# Mutating a nanobody against Blumeria hordei thioredoxin

The starting design is a nanobody (VHH) modelled with its CDR3 loop lying along thioredoxin from Blumeria hordei. All structures and binding effects described here are computed, and none has been measured.

Target sequence: MVIHTITSLDGYRELVRNHERVVVQFTADWCGPCKTIAPKLQELSEEFKNIHFTSANVDHSLDLCAEFNIKSIPSFIAVKNGNKNGHIVGGSYSSLRQIIEDLARP

Starting nanobody: QVQLVESGGGLVRPGGSLRLSCAASGSIIINLIMGWYRQAPGKQRELVARIFVSGSTNYADSVKGRFTISRDNAKNAVYLQMNSLKPEDTAVYYCNAQDVGDPYYFYWGQGTQVTVSS

Computed backbone of the complex, before any changes:
């Protein structure tokens, strides 16, 4: 599995210290559109090997949701060198791919 | 836009009971996932109880058997009956609604204080 789970703001901070490019998916087990986009996120994680793909379950990571002002799921945050590089809401694959391509650029 | 207003908080002795109410407007609650969260001083906000569109419920382990979530579709309101209250139940209690779609949008009330102390 190339999608790593994070459960806390401290865990997130450790990740971005160790990885230049990070994607965080905000999700929940009971969220239909989250389940629909999940296979596509998995495919992207295999295509973009210079990006560390992560998942945060909102039932277990409300501090992280508050940090990024997450008001909906699925939501995705792109982080480059510890700084927010992109943010999308909803399960649009084309939007998700766009922010990941942008993140992957040198 | 869904607006949520909580009421029913207050000061109560250990072993006592309170009933929290959350009045919703801007959408009908039968189509929403409704829930109660709480935040104690110095702690993260945590789920207390949730009622899904289907009517199934979900409770934190710490409140099972003591708290009951219910809804009244005619009043467009959700309730949290809290029995056998303990000092550790002291927190601000927030009503939450989730509009099922793509994405699922979260809506929060402003919170109501519950204090359990001698």
């Amino acid at each position: 599995m190339v999608i790593h789970t994070i459960t806390s703001l401290d865990g997130y901070r450790e990740l971005v210290r160790n990885h230049e490019r990070v994607v965080v998916q905000f999700t929940a087990d009971w969220c239909g559109p989250c389940k629909t986009i999940a296979p596509k996120l998995q495919e992207l994680s295999e295509e973009f090997k210079n990006i560390h793909f992560t998942s945060a379950n909102v039932d277990h990571s409300l501090d992280l949701c508050a940090e990024f002002n997450i008001k909906s799921i699925p939501s995705f945050i792109a982080v480059k060198n510890g700084n927010k590089n992109g943010h999308i809401v909803g399960g649009s694959y084309s939007s998700l791919r766009q922010i990941i391509e942008d993140l992957a650029r040198p | 836009q869904v607006q949520l207003v909580e009421s029913g908080g207050g000061l109560v002795r250990p072993g006592g009971s309170l009933r929290l109410s959350c009045a919703a407007s801007g959408s009908i609650i039968i189509n929403l996932i409704m829930g109660w969260y709480r935040q104690a001083p110095g702690k993260q906000r945590e789920l207390v109880a949730r009622i899904f569109v289907s009517g199934s419920t979900n409770y934190a382990d710490s409140v099972k058997g003591r708290f009951t979530i219910s809804r009244d579709n005619a009043k467009n309101a959700v309730y949290l009956q809290m029995n056998s209250l303990k000092p550790e139940d002291t927190a601000v209690y927030y009503c939450n609604a989730q509009d099922v779609g793509d994405p699922y949008y979260f809506y929060w009330g402003q919170g109501t204080q519950v204090t359990v102390s001698s």

Residues are numbered sequentially along each chain, not by an antibody scheme. The binder's I33, R50, F52, Q98 and Y104 gather around the target's W30, and R50 also forms a salt bridge with the target's D59. Binder residues 103 to 106 follow the target loop from K71 to I73, while framework residues Y37, Q44 and R45 meet the target's helical L62 and D63.

Every mutation is in the binder. Each mutant is made from, and compared with, the best design so far, called the parent.

## 1. P103Q

What happens when glutamine replaces proline in CDR3? P103 rests against the target's S72, I73 and G90. The calculation disfavors P103Q and finds no reliable placement for the mutant. A long polar side chain may be a poor match for a spot that held a compact, nonpolar ring.

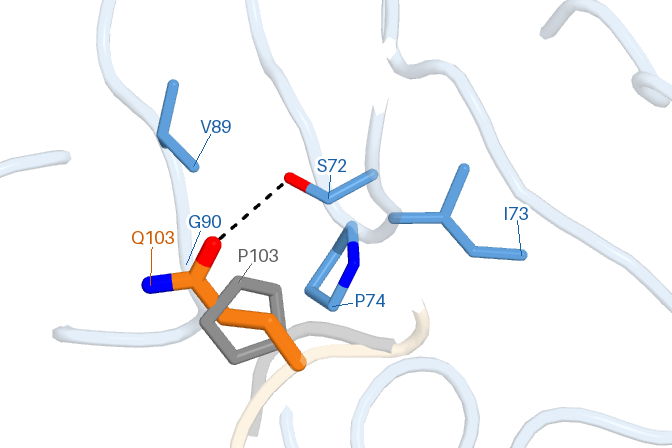
P103Q near the target's S72, I73 and G90, with the old side chain gray, the new one orange and target residues blue. The close-ups each come from a single predicted structure, whose polar contacts are dashed; some don't hold up in repeat predictions, and the text doesn't count them.

## 2. Y104K

Can lysine stand in for tyrosine? Y104, in CDR3, contacts the target's W30, C31 and P33, and its backbone hydrogen-bonds to that of I73. Predicted binding is weaker with Y104K, and the pose becomes uncertain. Lysine probably cannot reproduce the ring's broad contact, and it brings charge to a largely nonpolar patch.

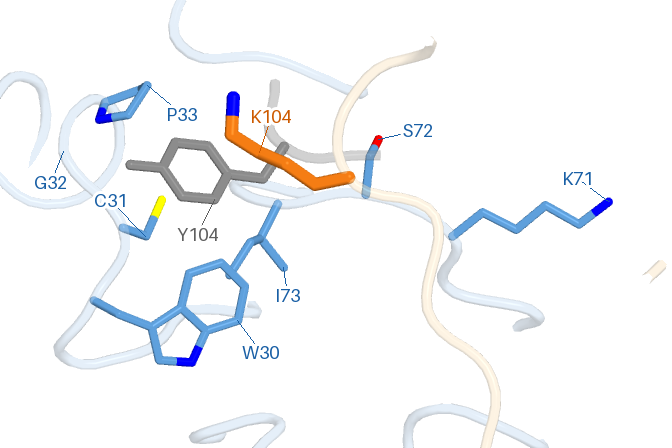
Y104K beside the target's W30, C31, P33 and I73.

## 3. Y105S

How does a small hydroxyl side chain compare with an aromatic one? Y105, in CDR3, lies against the target's S72. The predicted effect of Y105S is negative, with no dependable pose. Serine keeps a hydroxyl but loses the ring, which suggests that the ring's surface matters.

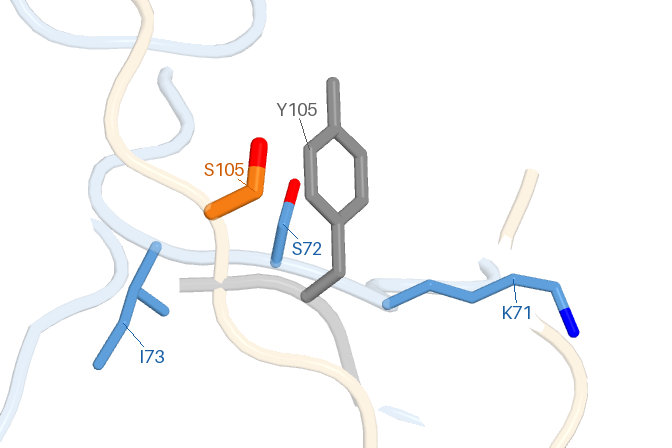
Y105S with the target's K71, S72 and I73.

## 4. F52L

Does leucine suit the CDR2 position held by F52, whose ring touches the target's W30? F52L is disfavored by the calculation, which cannot settle on a binding arrangement. Leucine is also hydrophobic, but its branched shape may fit tryptophan less well than a flat ring does.

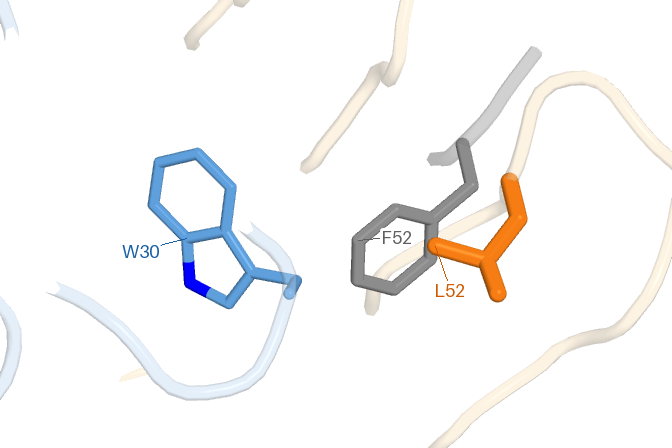
F52L next to the target's W30.

## 5. P103V

What does valine do in place of P103, beside the target's S72, I73 and G90? Predicted binding is stronger, and P103V joins the parent.

V103 keeps only the S72 contact. The binder's D102 loses its close contact with the target's P33 and its hydrogen bond to the G91 backbone, and the binder's F106 eases away from S72. These losses do not explain the gain. Unlike glutamine, valine is compact and nonpolar, and its preference for an extended backbone may suit this stretch of CDR3.

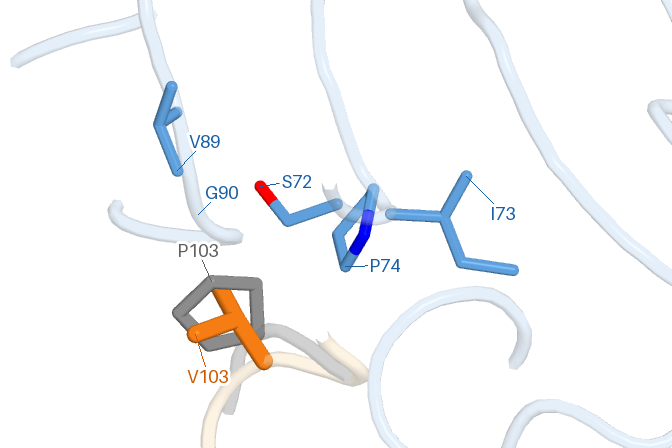
P103V near the target's S72, I73 and G90.

## 6. Y105G

What if position 105 has no side chain? In the new parent, Y105 still leans on the target's S72. Y105G has a strongly negative predicted effect and leaves the binder's placement unresolved. As with serine, the ring is gone, and glycine may also loosen the backbone between two residues that hydrogen-bond to the target.

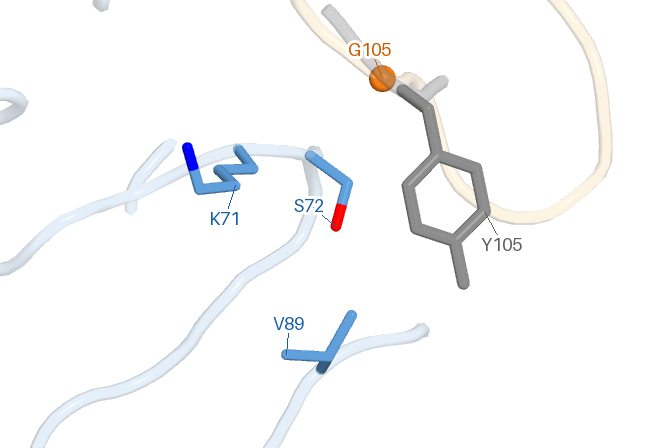
Y105G with the target's K71, S72 and V89.

## 7. R50Y

How does tyrosine compare with arginine in CDR2? R50 lies against the target's W30 and pairs with its D59. The calculation strongly disfavors R50Y and yields no trustworthy complex. Tyrosine could in principle stack with tryptophan, but it cannot form the salt bridge, a likely reason for the drop.

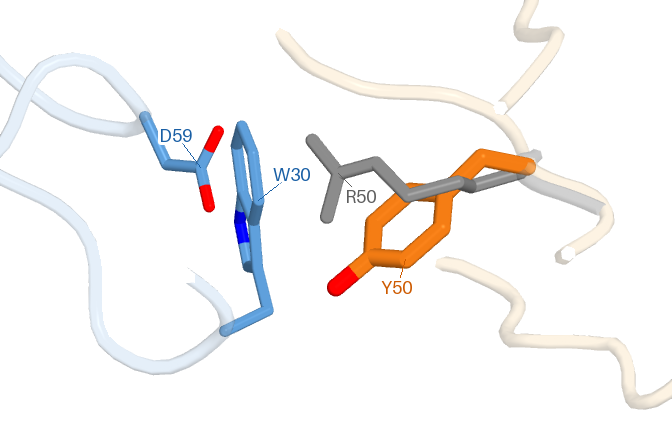
R50Y, laid onto the parent's pose, beside the target's W30 and D59.

## 8. F52Y

What difference does one hydroxyl make? F52Y adds it to the ring that meets the target's W30. Predicted binding is much weaker, and no convincing pose emerges. The hydroxyl may crowd its neighbors or lack a hydrogen-bond partner. Together with leucine, this points to a need for phenylalanine's particular shape and nonpolar edge.

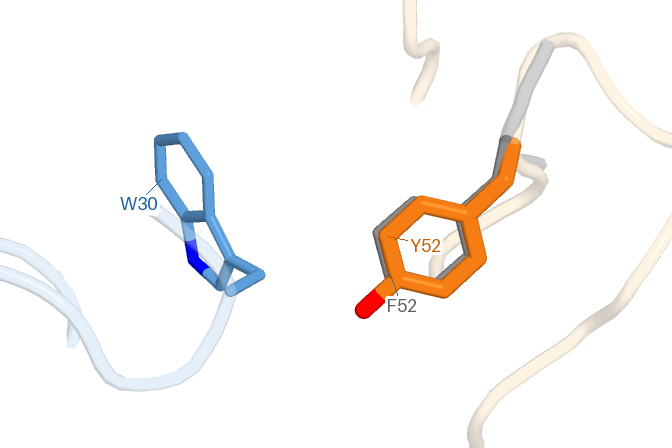
F52Y next to the target's W30.

## 9. D102F

What does a large ring do at CDR3 position 102? In this parent, D102 only grazes the target's P33 and P74. The predicted effect of D102F is strongly negative, and the model cannot place the binder reliably. Such light contacts do not explain the loss, though aspartate may help shape the loop.

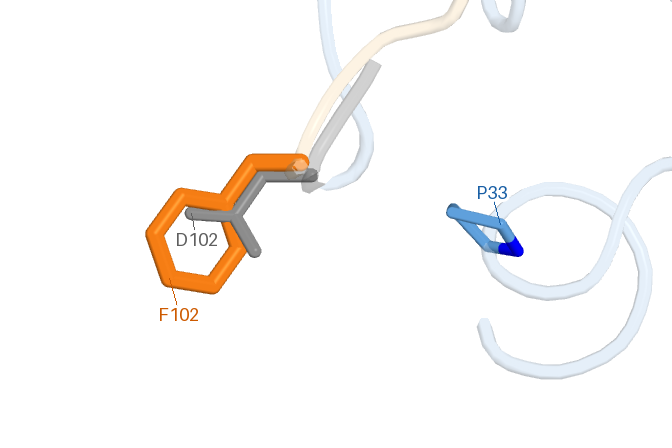
D102F near the target's P33.

## 10. G101D, Y104F, Y105H and F106Y

How does CDR3 respond to an added acid and three exchanged rings? G101 brushes the target's P33, Y104 covers W30, C31 and P33, and Y105 touches S72. F106 contacts the target's V58, K71 and I73, with a backbone hydrogen bond to K71.

The combination is strongly disfavored by the calculation, and its pose is uncertain. No single mutation can be blamed, but keeping all three positions aromatic is not enough in this mutant.

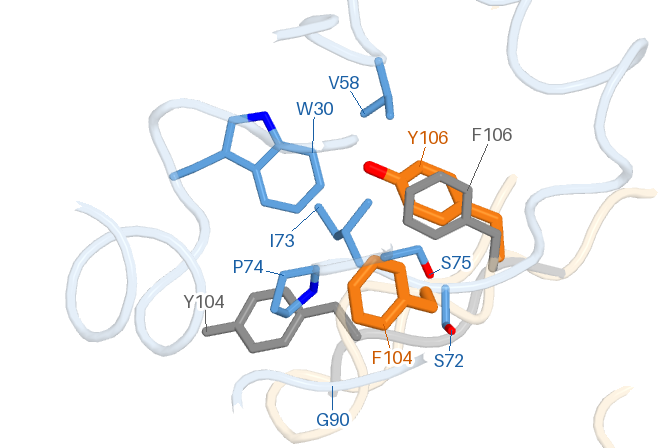
Y104F and F106Y, laid onto the parent's pose, with target residues including W30, V58, S72 and I73.

## 11. F52K, G101I, Y104I and Y105Q

What follows from replacing three rings and a glycine together? F52 and Y104 both meet the target's W30, with Y104 also reaching C31 and P33. G101 skims the target's P33, and Y105 lies on S72.

Predicted binding is far weaker, without a credible pose. Losing the rings is a plausible cause, consistent with the single mutants at those positions, but the four effects cannot be separated.

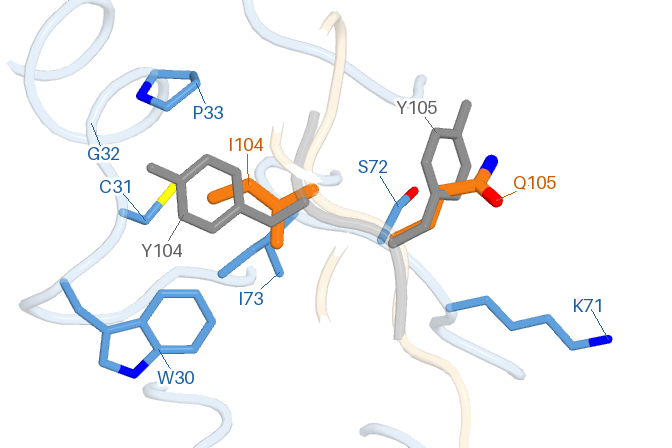
Y104I and Y105Q with target residues including W30, P33, S72 and I73.

## 12. Y104L

Is a purely hydrophobic side chain suited to position 104, where tyrosine spans the target's W30, C31 and P33? The calculation strongly disfavors Y104L, and the complex is poorly defined. Leucine is uncharged, so lysine's charge is probably not the whole story. Tyrosine's reach and flat shape seem to count.

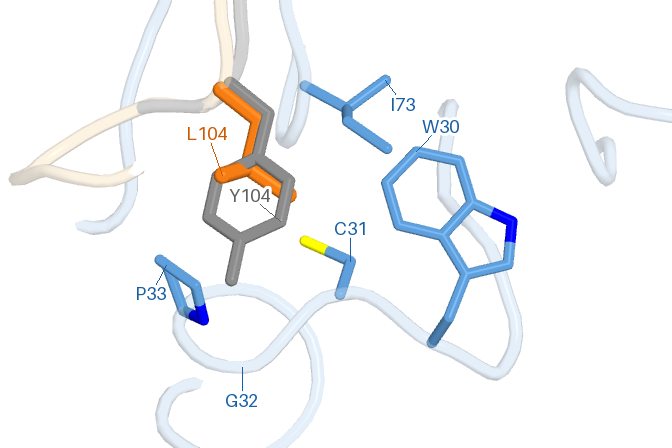
Y104L beside the target's W30, C31, P33 and I73.

## 13. D102G

What happens when D102, which makes only glancing contact with the target's P33 and P74, loses its side chain? D102G gives much weaker predicted binding and no reliable arrangement. Both a larger and a smaller residue now fare poorly, so crowding alone is an unlikely explanation.

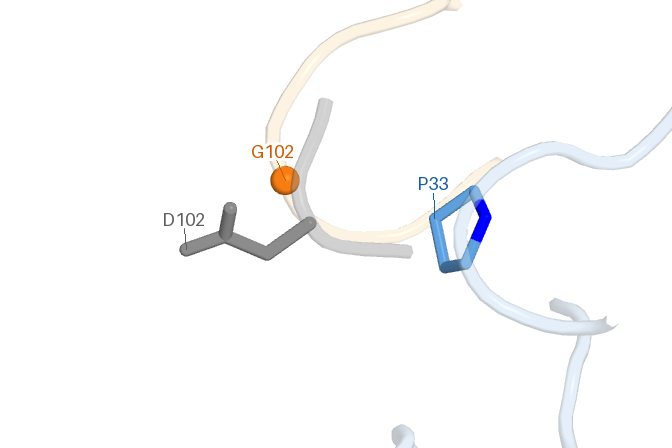
D102G near the target's P33.

## 14. I33T, R50N, V103L and Y105R

How do mutations across all three CDRs combine? The binder's I33 and R50 touch the target's W30, with R50 also bridging to D59. V103 and Y105 both meet the target's S72.

The predicted effect is strongly negative, and the binding geometry is left in doubt. Losing the salt bridge and the Y105 ring could account for this, so the mutant says little about I33T or V103L individually.

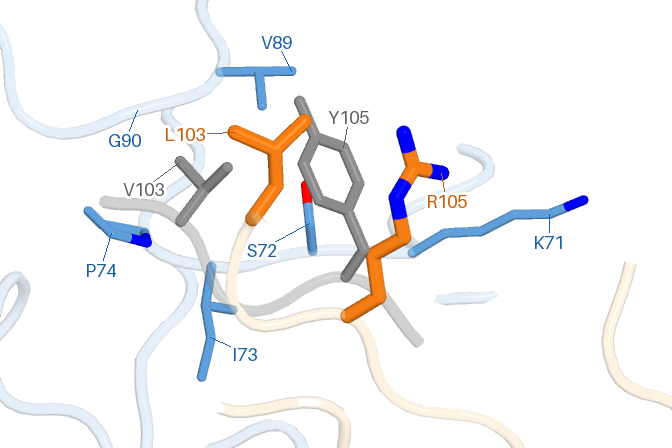
V103L and Y105R with target residues including K71, S72, I73 and G90.

## 15. D102N

Can asparagine take the place of D102, at the fringe of the target's P33 and P74? D102N is strongly disfavored, and the calculation offers no dependable pose. Asparagine has nearly the same shape but no charge. All three replacements remove the carboxylate, suggesting a role for it in electrostatics or loop shape that the target contacts do not reveal.

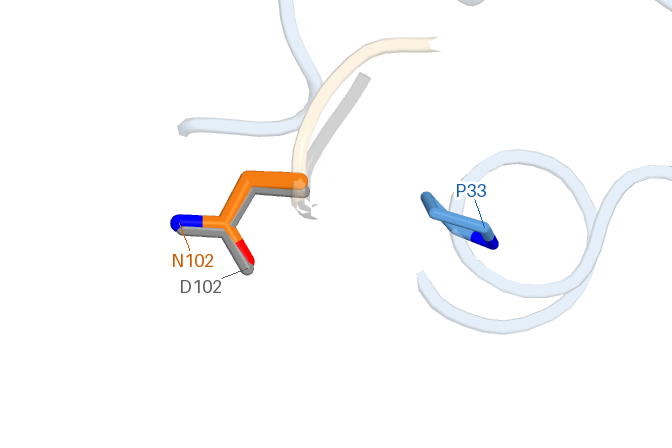
D102N near the target's P33.

## 16. Q98V

What does valine do at the base of CDR3, where Q98 touches the target's W30? Predicted binding is much stronger, and Q98V is carried forward.

V98 keeps the W30 contact, and the binder's Q44 gains a hydrogen bond to the backbone of the target's L62. Valine probably gives tryptophan a better nonpolar neighbor and avoids partly burying an amide. The distant hydrogen bond may reflect a small shift in how the binder sits.

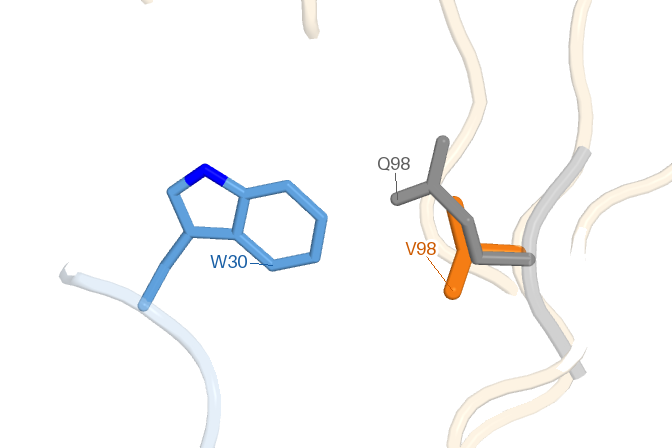
Q98V next to the target's W30.

## 17. L32Y, V53I, T57L and D99E

What is the effect of mutating residues that have no consistent target contact? The binder's L32 is in CDR1, V53 and T57 are in CDR2, and D99 is in CDR3. The calculation favors the combination, and all four mutations are kept.

None of the new side chains makes steady contact either, but the binder's framework residue W108 now meets the target's L62. The gain may come indirectly through loop shape or orientation, and it cannot be assigned to any one mutation.

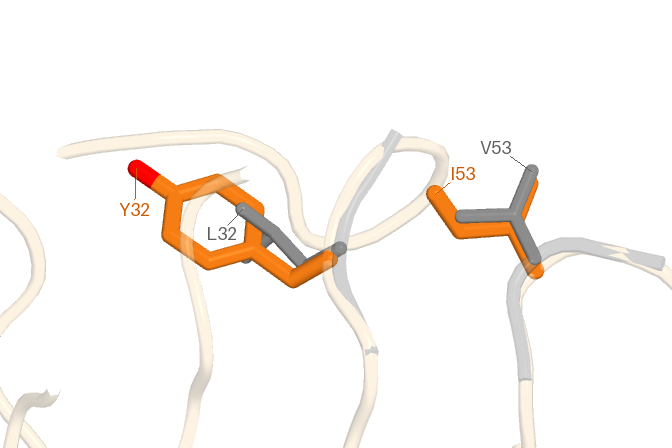
L32Y and V53I, with no target residue close enough to be drawn.

## The final design

The best design overall is mutant 17, which carries L32Y, V53I, T57L, Q98V, D99E and P103V. Its predicted binding is much stronger than that of the starting design, and its interface is modelled with confidence.

Final nanobody: QVQLVESGGGLVRPGGSLRLSCAASGSIIINYIMGWYRQAPGKQRELVARIFISGSLNYADSVKGRFTISRDNAKNAVYLQMNSLKPEDTAVYYCNAVEVGDVYYFYWGQGTQVTVSS

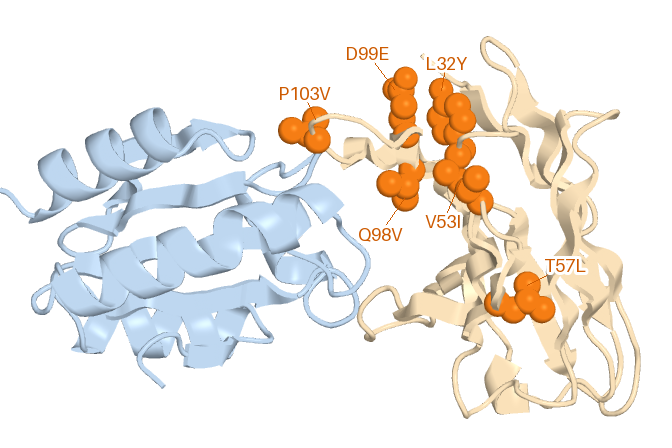
The whole final complex, with the target pale blue, the binder pale orange and side chains that differ from the start shown as orange spheres.

## What this target wants from a binder

The predictions favor a largely nonpolar cradle for the target's W30, formed by the binder's I33, R50, F52, V98, Y104 and F106. Position 98 does much better with valine than glutamine, and position 52 prefers phenylalanine to leucine or tyrosine. Arginine at 50 supplies both contact with W30 and a charge partner for the target's D59.

Along the target's K71 to I73, the predictions favor a compact valine at 103 followed by Y104, Y105 and F106, with backbone hydrogen bonds from Y104 to I73 and from F106 to K71. In the final model, Y104 also hydrogen-bonds to the backbone of the target's G32. The framework's Y37, R45 and W108 surround the target's L62, and Q44 meets D63, although none of these binder residues is tested by mutation.

The calculations argue against removing the rings at 52, 104 and 105, giving up the salt bridge at 50, or placing glutamine at 103. They also argue against replacing aspartate at 102, even though it hardly meets the target.